# Changing a minibinder against fibroblast growth factor

The target is fibroblast growth factor from Osteoglossocephalai.

Target sequence: RTHEQRHASARDGEHLLGIKRLRRLYCNVGIGFHIQVLPDGKITGAHNENKYSLLEISSVDRGVVTLRGLISGLFIAMNDKGKLYGSGHYSNDCRFKESLLANHYNAYESAAYPGMYIGLSRTGKTKRGNRISPTMSMAHFLPRI

Starting minibinder sequence: QETEEEEEDRLWDEFHRLGAQVPKGSPEHRLHFRLLHKYIRSGSIDDLREAVRIMREVVERLQ

The predicted pose of the binder on its target:
Amino acid sequence: RTHEQRHASARDGEHLLGIKRLRRLYCNVGIGFHIQVLPDGKITGAHNENKYSLLEISSVDRGVVTLRGLISGLFIAMNDKGKLYGSGHYSNDCRFKESLLANHYNAYESAAYPGMYIGLSRTGKTKRGNRISPTMSMAHFLPRI
Amino acid sequence: QETEEEEEDRLWDEFHRLGAQVPKGSPEHRLHFRLLHKYIRSGSIDDLREAVRIMREVVERLQ
Repeated sequence: RTHEQRHASARDGEHLLGIKRLRRLYCNVGIGFHIQVLPDGKITGAHNENKYSLLEISSVDRGVVTLRGLISGLFIAMNDKGKLYGSGHYSNDCRFKESLLANHYNAYESAAYPGMYIGLSRTGKTKRGNRISPTMSMAHFLPRI
Repeated sequence: QETEEEEEDRLWDEFHRLGAQVPKGSPEHRLHFRLLHKYIRSGSIDDLREAVRIMREVVERLQ
């Protein structure tokens, strides 16, 4: 142990756990929306930036993040039926695989329930994650500072 | 004729609309979260129907 070599996935995730990115996530559908986490636990889109659209994005495993409203303190979470909700507790529902797409947008796939994606409708409402394809613009989020 | 899925989506929107009407940090706000998590854990539309019924009464009393 003359050098601190790290090999375990958990060890890599632990090293990244303190790294936080502060971003807004912009979805270019309808009039354009920033996803927001409201204090009552509602996840929805707002056209104008506001304090609830600023997210703390933390790496919790290789390619896996949590998304937490900085002001509301709530995690974006998705249950096994694809319903998005705000959670005060970290759980497997809060884990999302973050993928960079060719158009430089990100997609966020539930790590717990593969094939389900975060998405906003043309009116800024969330859609059930099982109704979202990663090829749809409603699943594409551009990180912004 | 509304499907059960369409009803569930409508109730979900109503639940959050009602939750937005209670003061942050209040007992009513905490109740809203308790009802939210009960429905999320069960996945049962009956729990959501009950959650909306309860929150309607809560908001009515606050007016």

All structures here, and every verdict on how a change affects binding, are computed rather than measured.

## 1. What do Phe33Leu and Tyr39Met do together?

The modelled interaction gets far weaker, so the starting design remains the baseline. On the binder's second helix, Phe33 rests against target Leu74, while Tyr39 only grazes target Lys83. The mutant cannot be placed reliably on the target. Removing two aromatic rings may cost packing, but the effects of the two changes cannot be separated here.

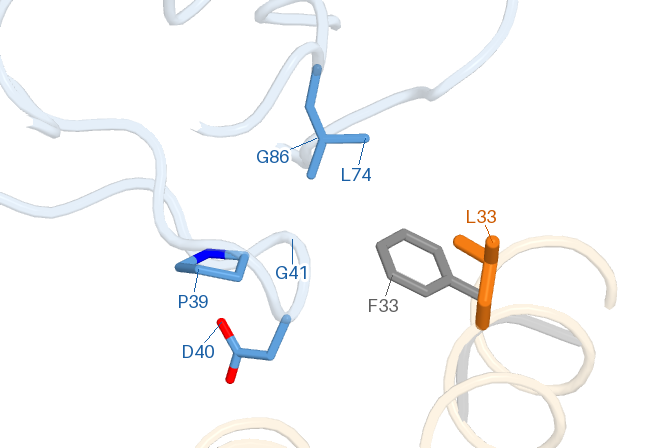
Phe33Leu is overlaid on the earlier pose near target Asp40, Gly41 and Leu74, with the old side chain gray, the new one orange and target residues blue. Here and below, any dashes link polar atoms that lie close in one sampled model; the discussion ignores those that don't recur across predictions.

## 2. How does Asp9Glu fare?

It strengthens the modelled interaction and joins the baseline. Asp9, on the binder's first helix, forms salt bridges with target Lys83 and Arg128. Glutamate carries the same charge on a side chain one carbon longer, yet has no steady partner in this mutant. The contacts do not explain the gain.

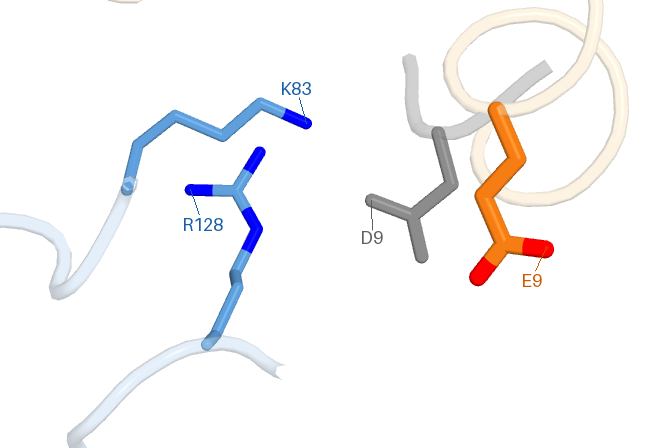
Asp9Glu is shown with target Lys83 and Arg128.

## 3. What happens with Ile40Arg?

The modelled interaction becomes much weaker, and the change is dropped. Binder Ile40, on the second helix, packs against target Asn79, Lys83 and Tyr85 and makes a backbone hydrogen bond to Asn79. With arginine, no dependable pose emerges. A positive charge probably suits neither this nonpolar packing nor the neighbouring lysine.

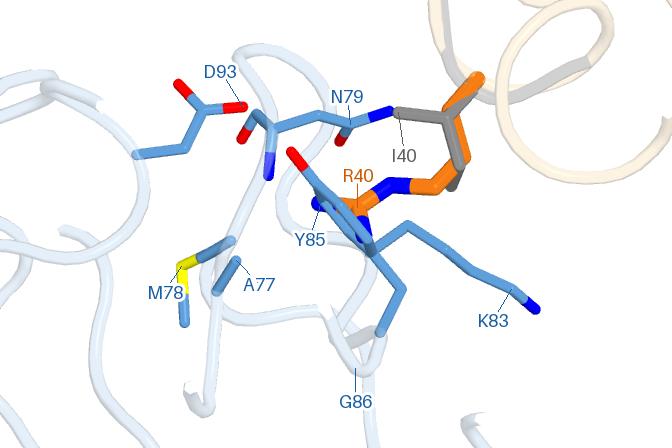
Ile40Arg is overlaid on the earlier pose beside target Asn79, Lys83 and Tyr85.

## 4. What is the effect of His16Leu?

This mutant has a far weaker modelled interaction and is set aside. His16, on the binder's first helix, lies against target Gly41 and Lys42, whereas leucine leaves the binder's placement uncertain. Glycine exposes the target's backbone, which a branched side chain may cover less well than a flat ring.

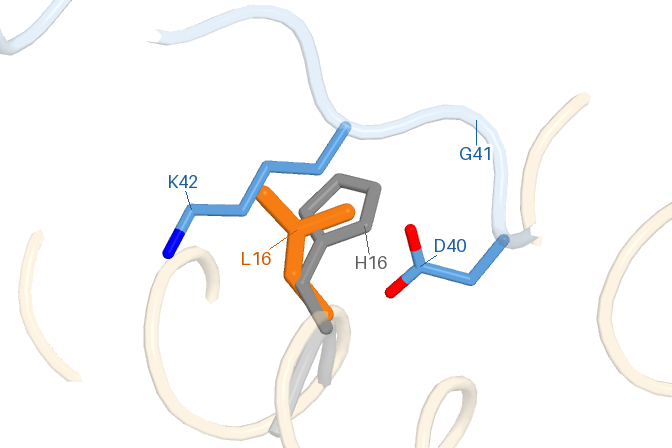
His16Leu is overlaid on the earlier pose near target Asp40, Gly41 and Lys42.

## 5. What about His16Phe?

Again the modelled interaction is much weaker, and the baseline keeps histidine. The packing against target Gly41 and Lys42 gives way to a complex that cannot be predicted with confidence. Phenylalanine is flat but lacks histidine's polar nitrogens, so a ring alone appears insufficient in this sequence.

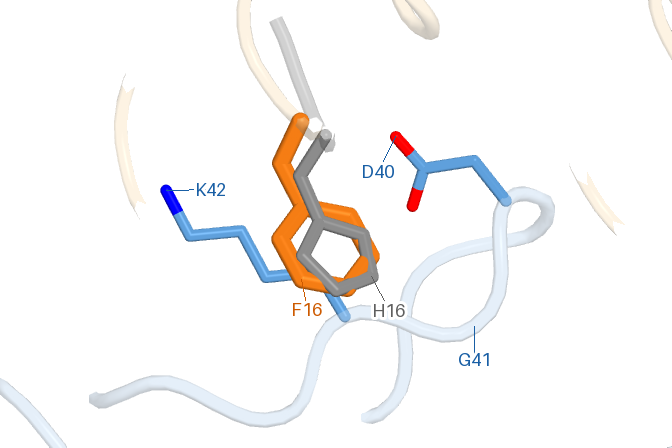
His16Phe appears beside target Asp40, Gly41 and Lys42.

## 6. How does the binder respond to Trp12Tyr?

Its modelled interaction weakens sharply, so tryptophan stays. Trp12, on the binder's first helix, leans on target Lys83, and the tyrosine mutant finds no convincing pose. The broad double ring probably covers the lysine's hydrocarbon stem better than a single ring can.

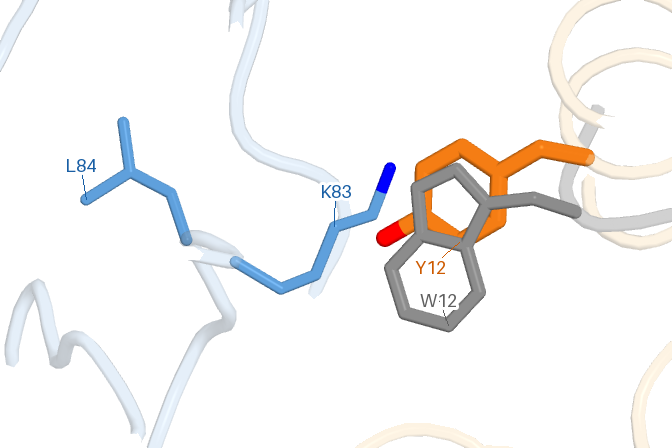
Trp12Tyr is drawn with target Lys83 and Leu84.

## 7. What comes of pairing His16Phe with His37Asp?

The modelled interaction gets far stronger, and both changes enter the baseline. Binder Phe16 keeps histidine's packing against target Gly41 and Lys42 and extends it to Asp40. On the binder's second helix, His37 only brushes target Tyr85 and Ser87, and its replacement Asp37 has no lasting contact.

Since His16Phe alone fares badly on the same baseline, Asp37 makes the difference when Phe16 is present. Its negative charge may suit a target face rich in lysine and arginine, though no direct contact shows this. His37Asp is not tested alone, so Phe16's share of the gain is unknown.

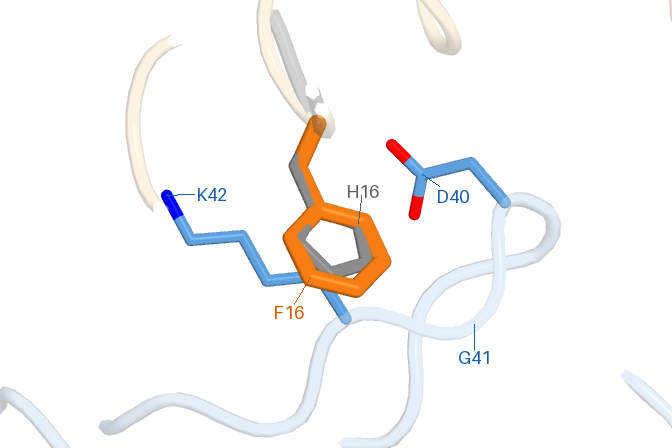
His16Phe is shown against target Asp40, Gly41 and Lys42.

## 8. What does Glu9Leu do?

It leaves the modelled interaction much weaker and is not kept. Binder Glu9 makes only glancing contact with target Lys125 in this baseline, and leucine makes no steady contact. So small a difference hardly explains the drop, but the acid may provide longer-range attraction to the target's basic residues.

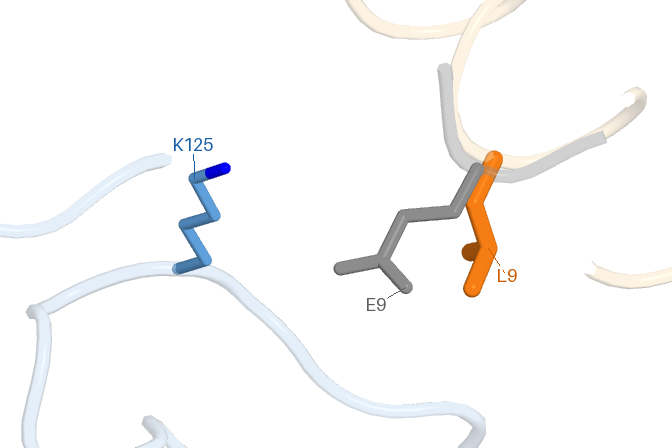
Glu9Leu appears next to target Lys125.

## 9. How does His32Tyr compare with the baseline?

Its modelled interaction is far weaker, so histidine remains. His32, on the binder's second helix, sits against target Asp40. Tyrosine keeps that contact and adds a hydrogen bond to the Asp40 backbone, but binder Phe33 loses its packing against target Gly41 and Leu74. The larger ring seems to gain its bond at a neighbour's expense.

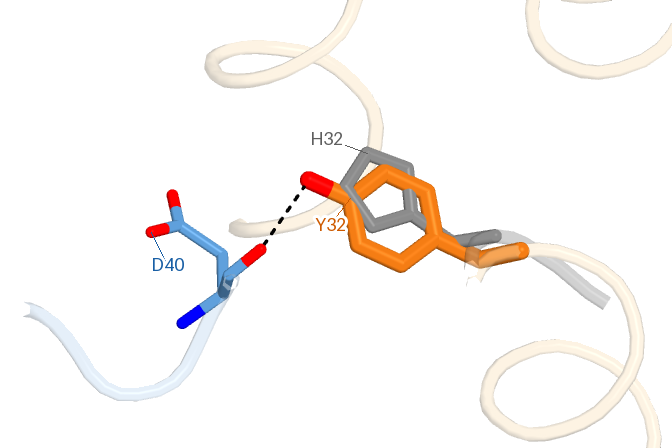
His32Tyr is drawn beside target Asp40.

## 10. What follows from Ile40Met?

The modelled interaction grows stronger, making this mutant the baseline. Like isoleucine, binder Met40 contacts target Asn79, Lys83 and Tyr85 and has the backbone hydrogen bond to Asn79. The new contact lies one helical turn away, where binder Leu36 now packs against target Tyr85. Flexible, unbranched methionine may let the helix settle more snugly.

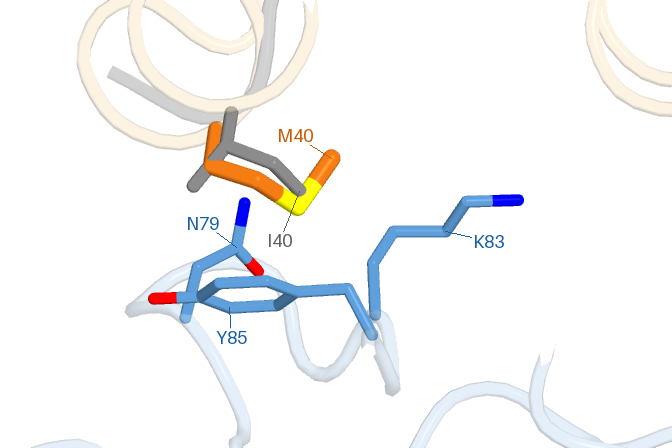
Ile40Met is shown among target Asn79, Lys83 and Tyr85.

## 11. How do Phe16Ala and Leu36His fare together?

They greatly weaken the modelled interaction, and neither is kept. In the baseline, binder Phe16 covers target Asp40, Gly41 and Lys42, and binder Leu36 meets target Tyr85. The mutant has no trustworthy pose. One change removes a ring and the other puts a polar group at a nonpolar contact, so either or both could be responsible.

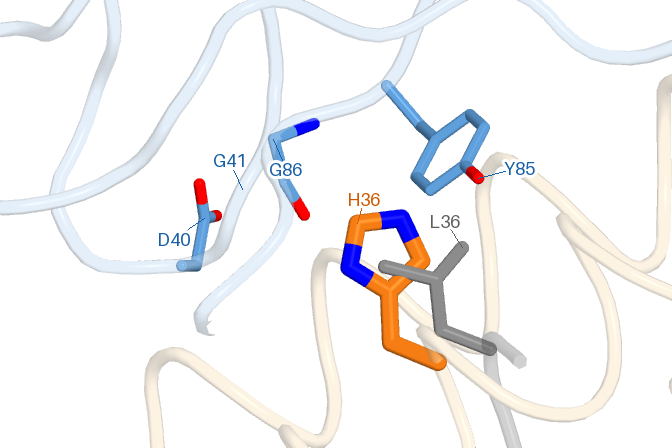
Leu36His appears with target Asp40, Gly41, Tyr85 and Gly86.

## 12. What is the result of Phe16Gln?

A far weaker modelled interaction results, and the baseline holds. The binder loses the ring that spans target Asp40, Gly41 and Lys42, and its position on the target becomes uncertain. Flexible, polar glutamine is probably a poor substitute for a rigid, flat surface.

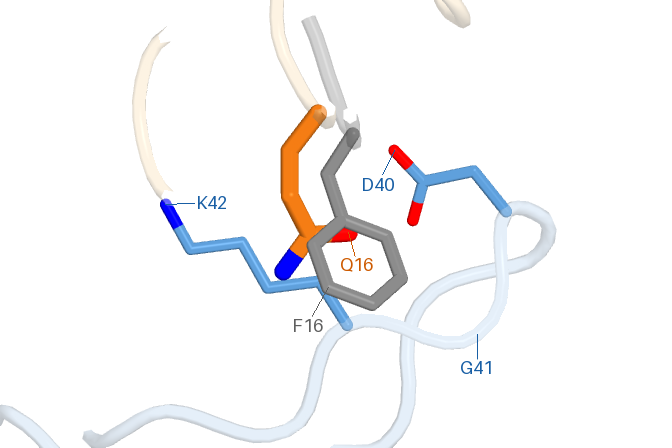
Phe16Gln is drawn near target Asp40, Gly41 and Lys42.

## 13. What does His32Tyr do with Met40 in the binder?

Once more the modelled interaction gets much weaker, and the change is discarded. Binder His32 already hydrogen-bonds to the backbone of target Asp40 here. Tyrosine keeps the bond and adds packing, and binder Tyr39 gains contact with target Lys83. However, binder Phe33 parts from target Gly41, and binder Leu36 from target Tyr85. In both settings, tyrosine appears to disturb more valuable packing nearby.

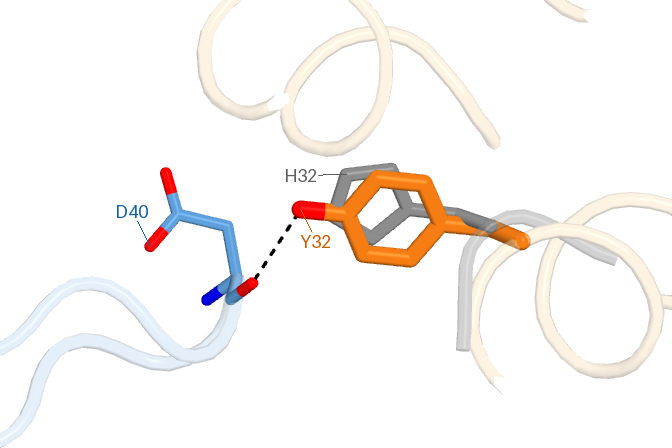
His32Tyr is shown with target Asp40.

## 14. How does Phe33Leu fare on its own?

The modelled interaction is weaker, so phenylalanine stays. Binder Phe33 reaches target Asp40, Gly41 and Leu74, while leucine reaches only Leu74. Binder His29 and His32 gain contacts with target Pro39 and Asp40, respectively. Against that, binder Glu9 and Asp13 lose their salt bridges to target Lys125, and binder Arg41 loses its hydrogen bond to target Tyr85. The ring may therefore help seat both helices.

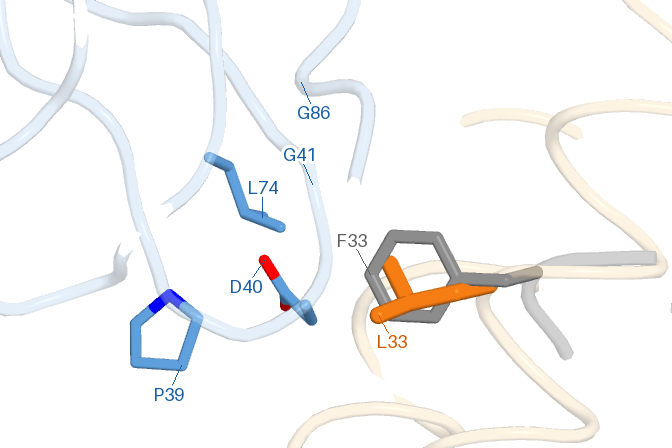
Phe33Leu appears among target Pro39, Asp40, Gly41 and Leu74.

## 15. What happens when His32Trp accompanies Leu36Phe?

The pair makes the modelled interaction far weaker and is left behind. Binder Trp32 loses histidine's hydrogen bond to target Asp40, and binder Phe36 only skims target Tyr85, where leucine packs. The whole binder shifts: its first helix rearranges its salt bridges, and its Phe33 leaves target Asp40 and Gly41. Added bulk is a plausible cause, though neither change can be singled out.

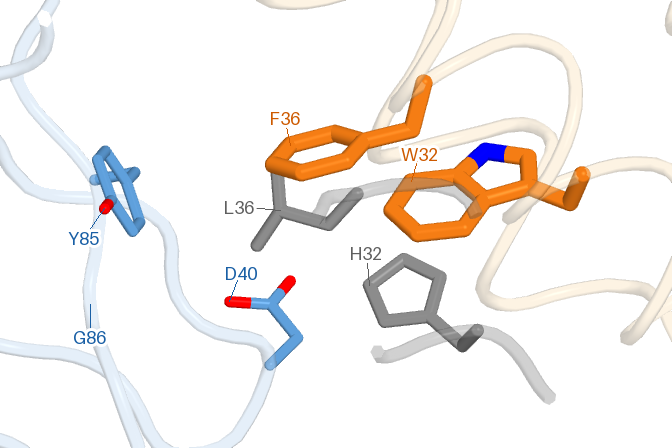
Leu36Phe and His32Trp are drawn with target Asp40, Tyr85 and Gly86.

## 16. What does Met40Gln bring?

With glutamine, the modelled interaction is much weaker, and methionine is retained. Binder Met40 nestles against target Asn79, Lys83 and Tyr85, but the mutant cannot be positioned with confidence. Glutamine is similar in length, which suggests, as arginine does, that this site needs nonpolar character as well as reach.

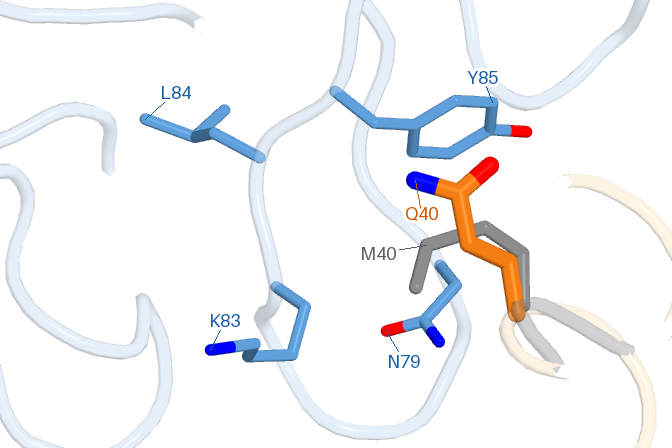
Met40Gln is overlaid on the earlier pose near target Asn79, Lys83 and Tyr85.

## 17. What is the effect of Arg41Glu?

Reversing this charge weakens the modelled interaction, so the baseline stands. Arg41, on the binder's second helix, forms a salt bridge with target Asp93 and a hydrogen bond with target Tyr85. Glutamate holds neither and may be repelled by Asp93. Although much of this target face is basic, this spot appears to prefer a positive partner.

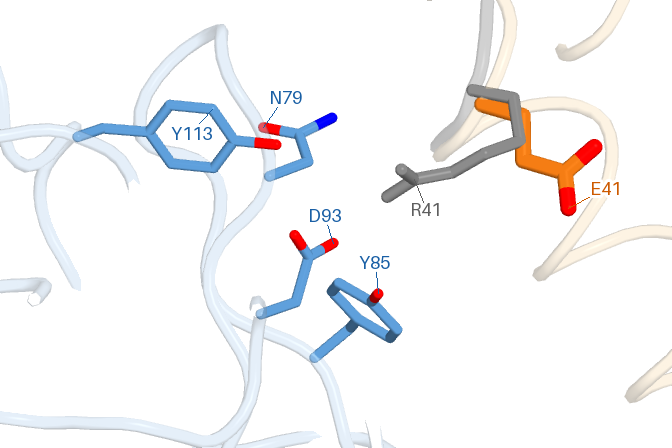
Arg41Glu is shown with target Asn79, Tyr85, Asp93 and Tyr113.

## 18. How does Phe16Tyr fare?

The modelled interaction comes out weaker, and phenylalanine is kept. Binder Tyr16 preserves the packing against target Asp40, Gly41 and Lys42 and adds a hydrogen bond to the Gly41 backbone, while binder Tyr39 gains contact with target Lys83. These contacts do not account for the decline. Stripping water from the hydroxyl may cost more than its bond returns.

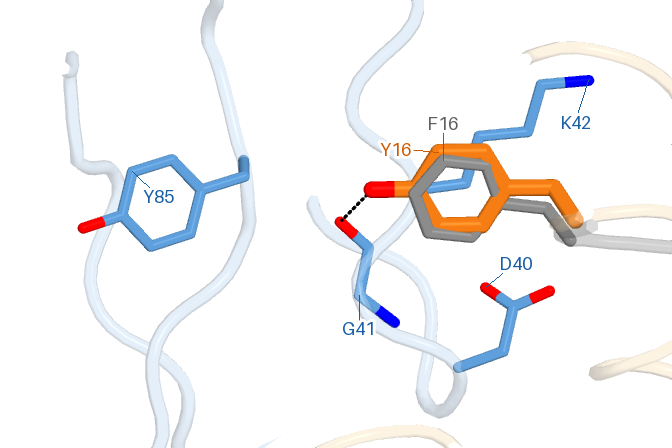
Phe16Tyr appears beside target Asp40, Gly41, Lys42 and Tyr85.

## What does this target want from a binder?

The best design is mutant 10, which carries Asp9Glu, His16Phe, His37Asp and Ile40Met. Its modelled interaction is far stronger than the starting design's, and its interface is predicted with confidence.

Its sequence: QETEEEEEERLWDEFFRLGAQVPKGSPEHRLHFRLLDKYMRSGSIDDLREAVRIMREVVERLQ

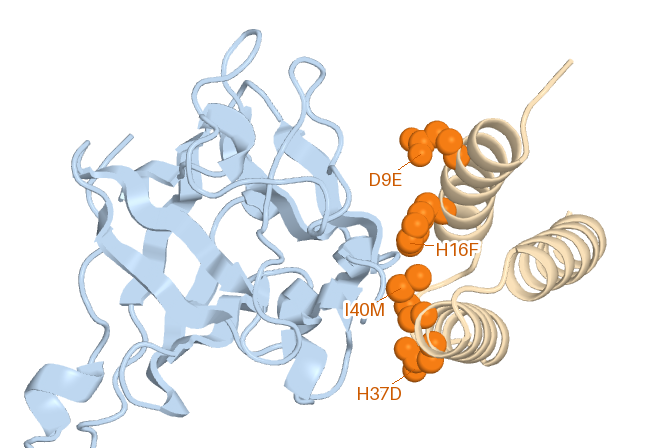
The whole final complex is shown with the target pale blue, the binder pale orange and the side chains that differ from the start as orange spheres.

The predictions favor aromatic and nonpolar packing on two target patches. Binder Phe16 and Phe33 cover the patch around target Asp40 and Gly41, with binder His32 bonding to the backbone alongside. Phe16 is favored only in the company of binder Asp37. On the patch formed by target Asn79, Lys83 and Tyr85, the preferred binder residues are a broad tryptophan at 12, leucine at 36 and a flexible, nonpolar methionine at 40.

Around this core, the predictions favor complementary charges. Binder Glu5 and Glu8 pair with target Arg131 and Arg128, binder Glu9 and Asp13 with target Lys125, and binder Arg41 with target Asp93. Of these binder positions, only 9 and 41 are tested directly.

In the binder, the predictions argue against smaller side chains at 12 or 33, larger rings at 32, polar or charged residues at 40, and leucine, glutamine or tyrosine at 16. They also disfavor removing the acid at 9 or reversing the charge at 41. An extra hydrogen bond does not guarantee a stronger modelled interaction, especially when neighbouring packing is lost.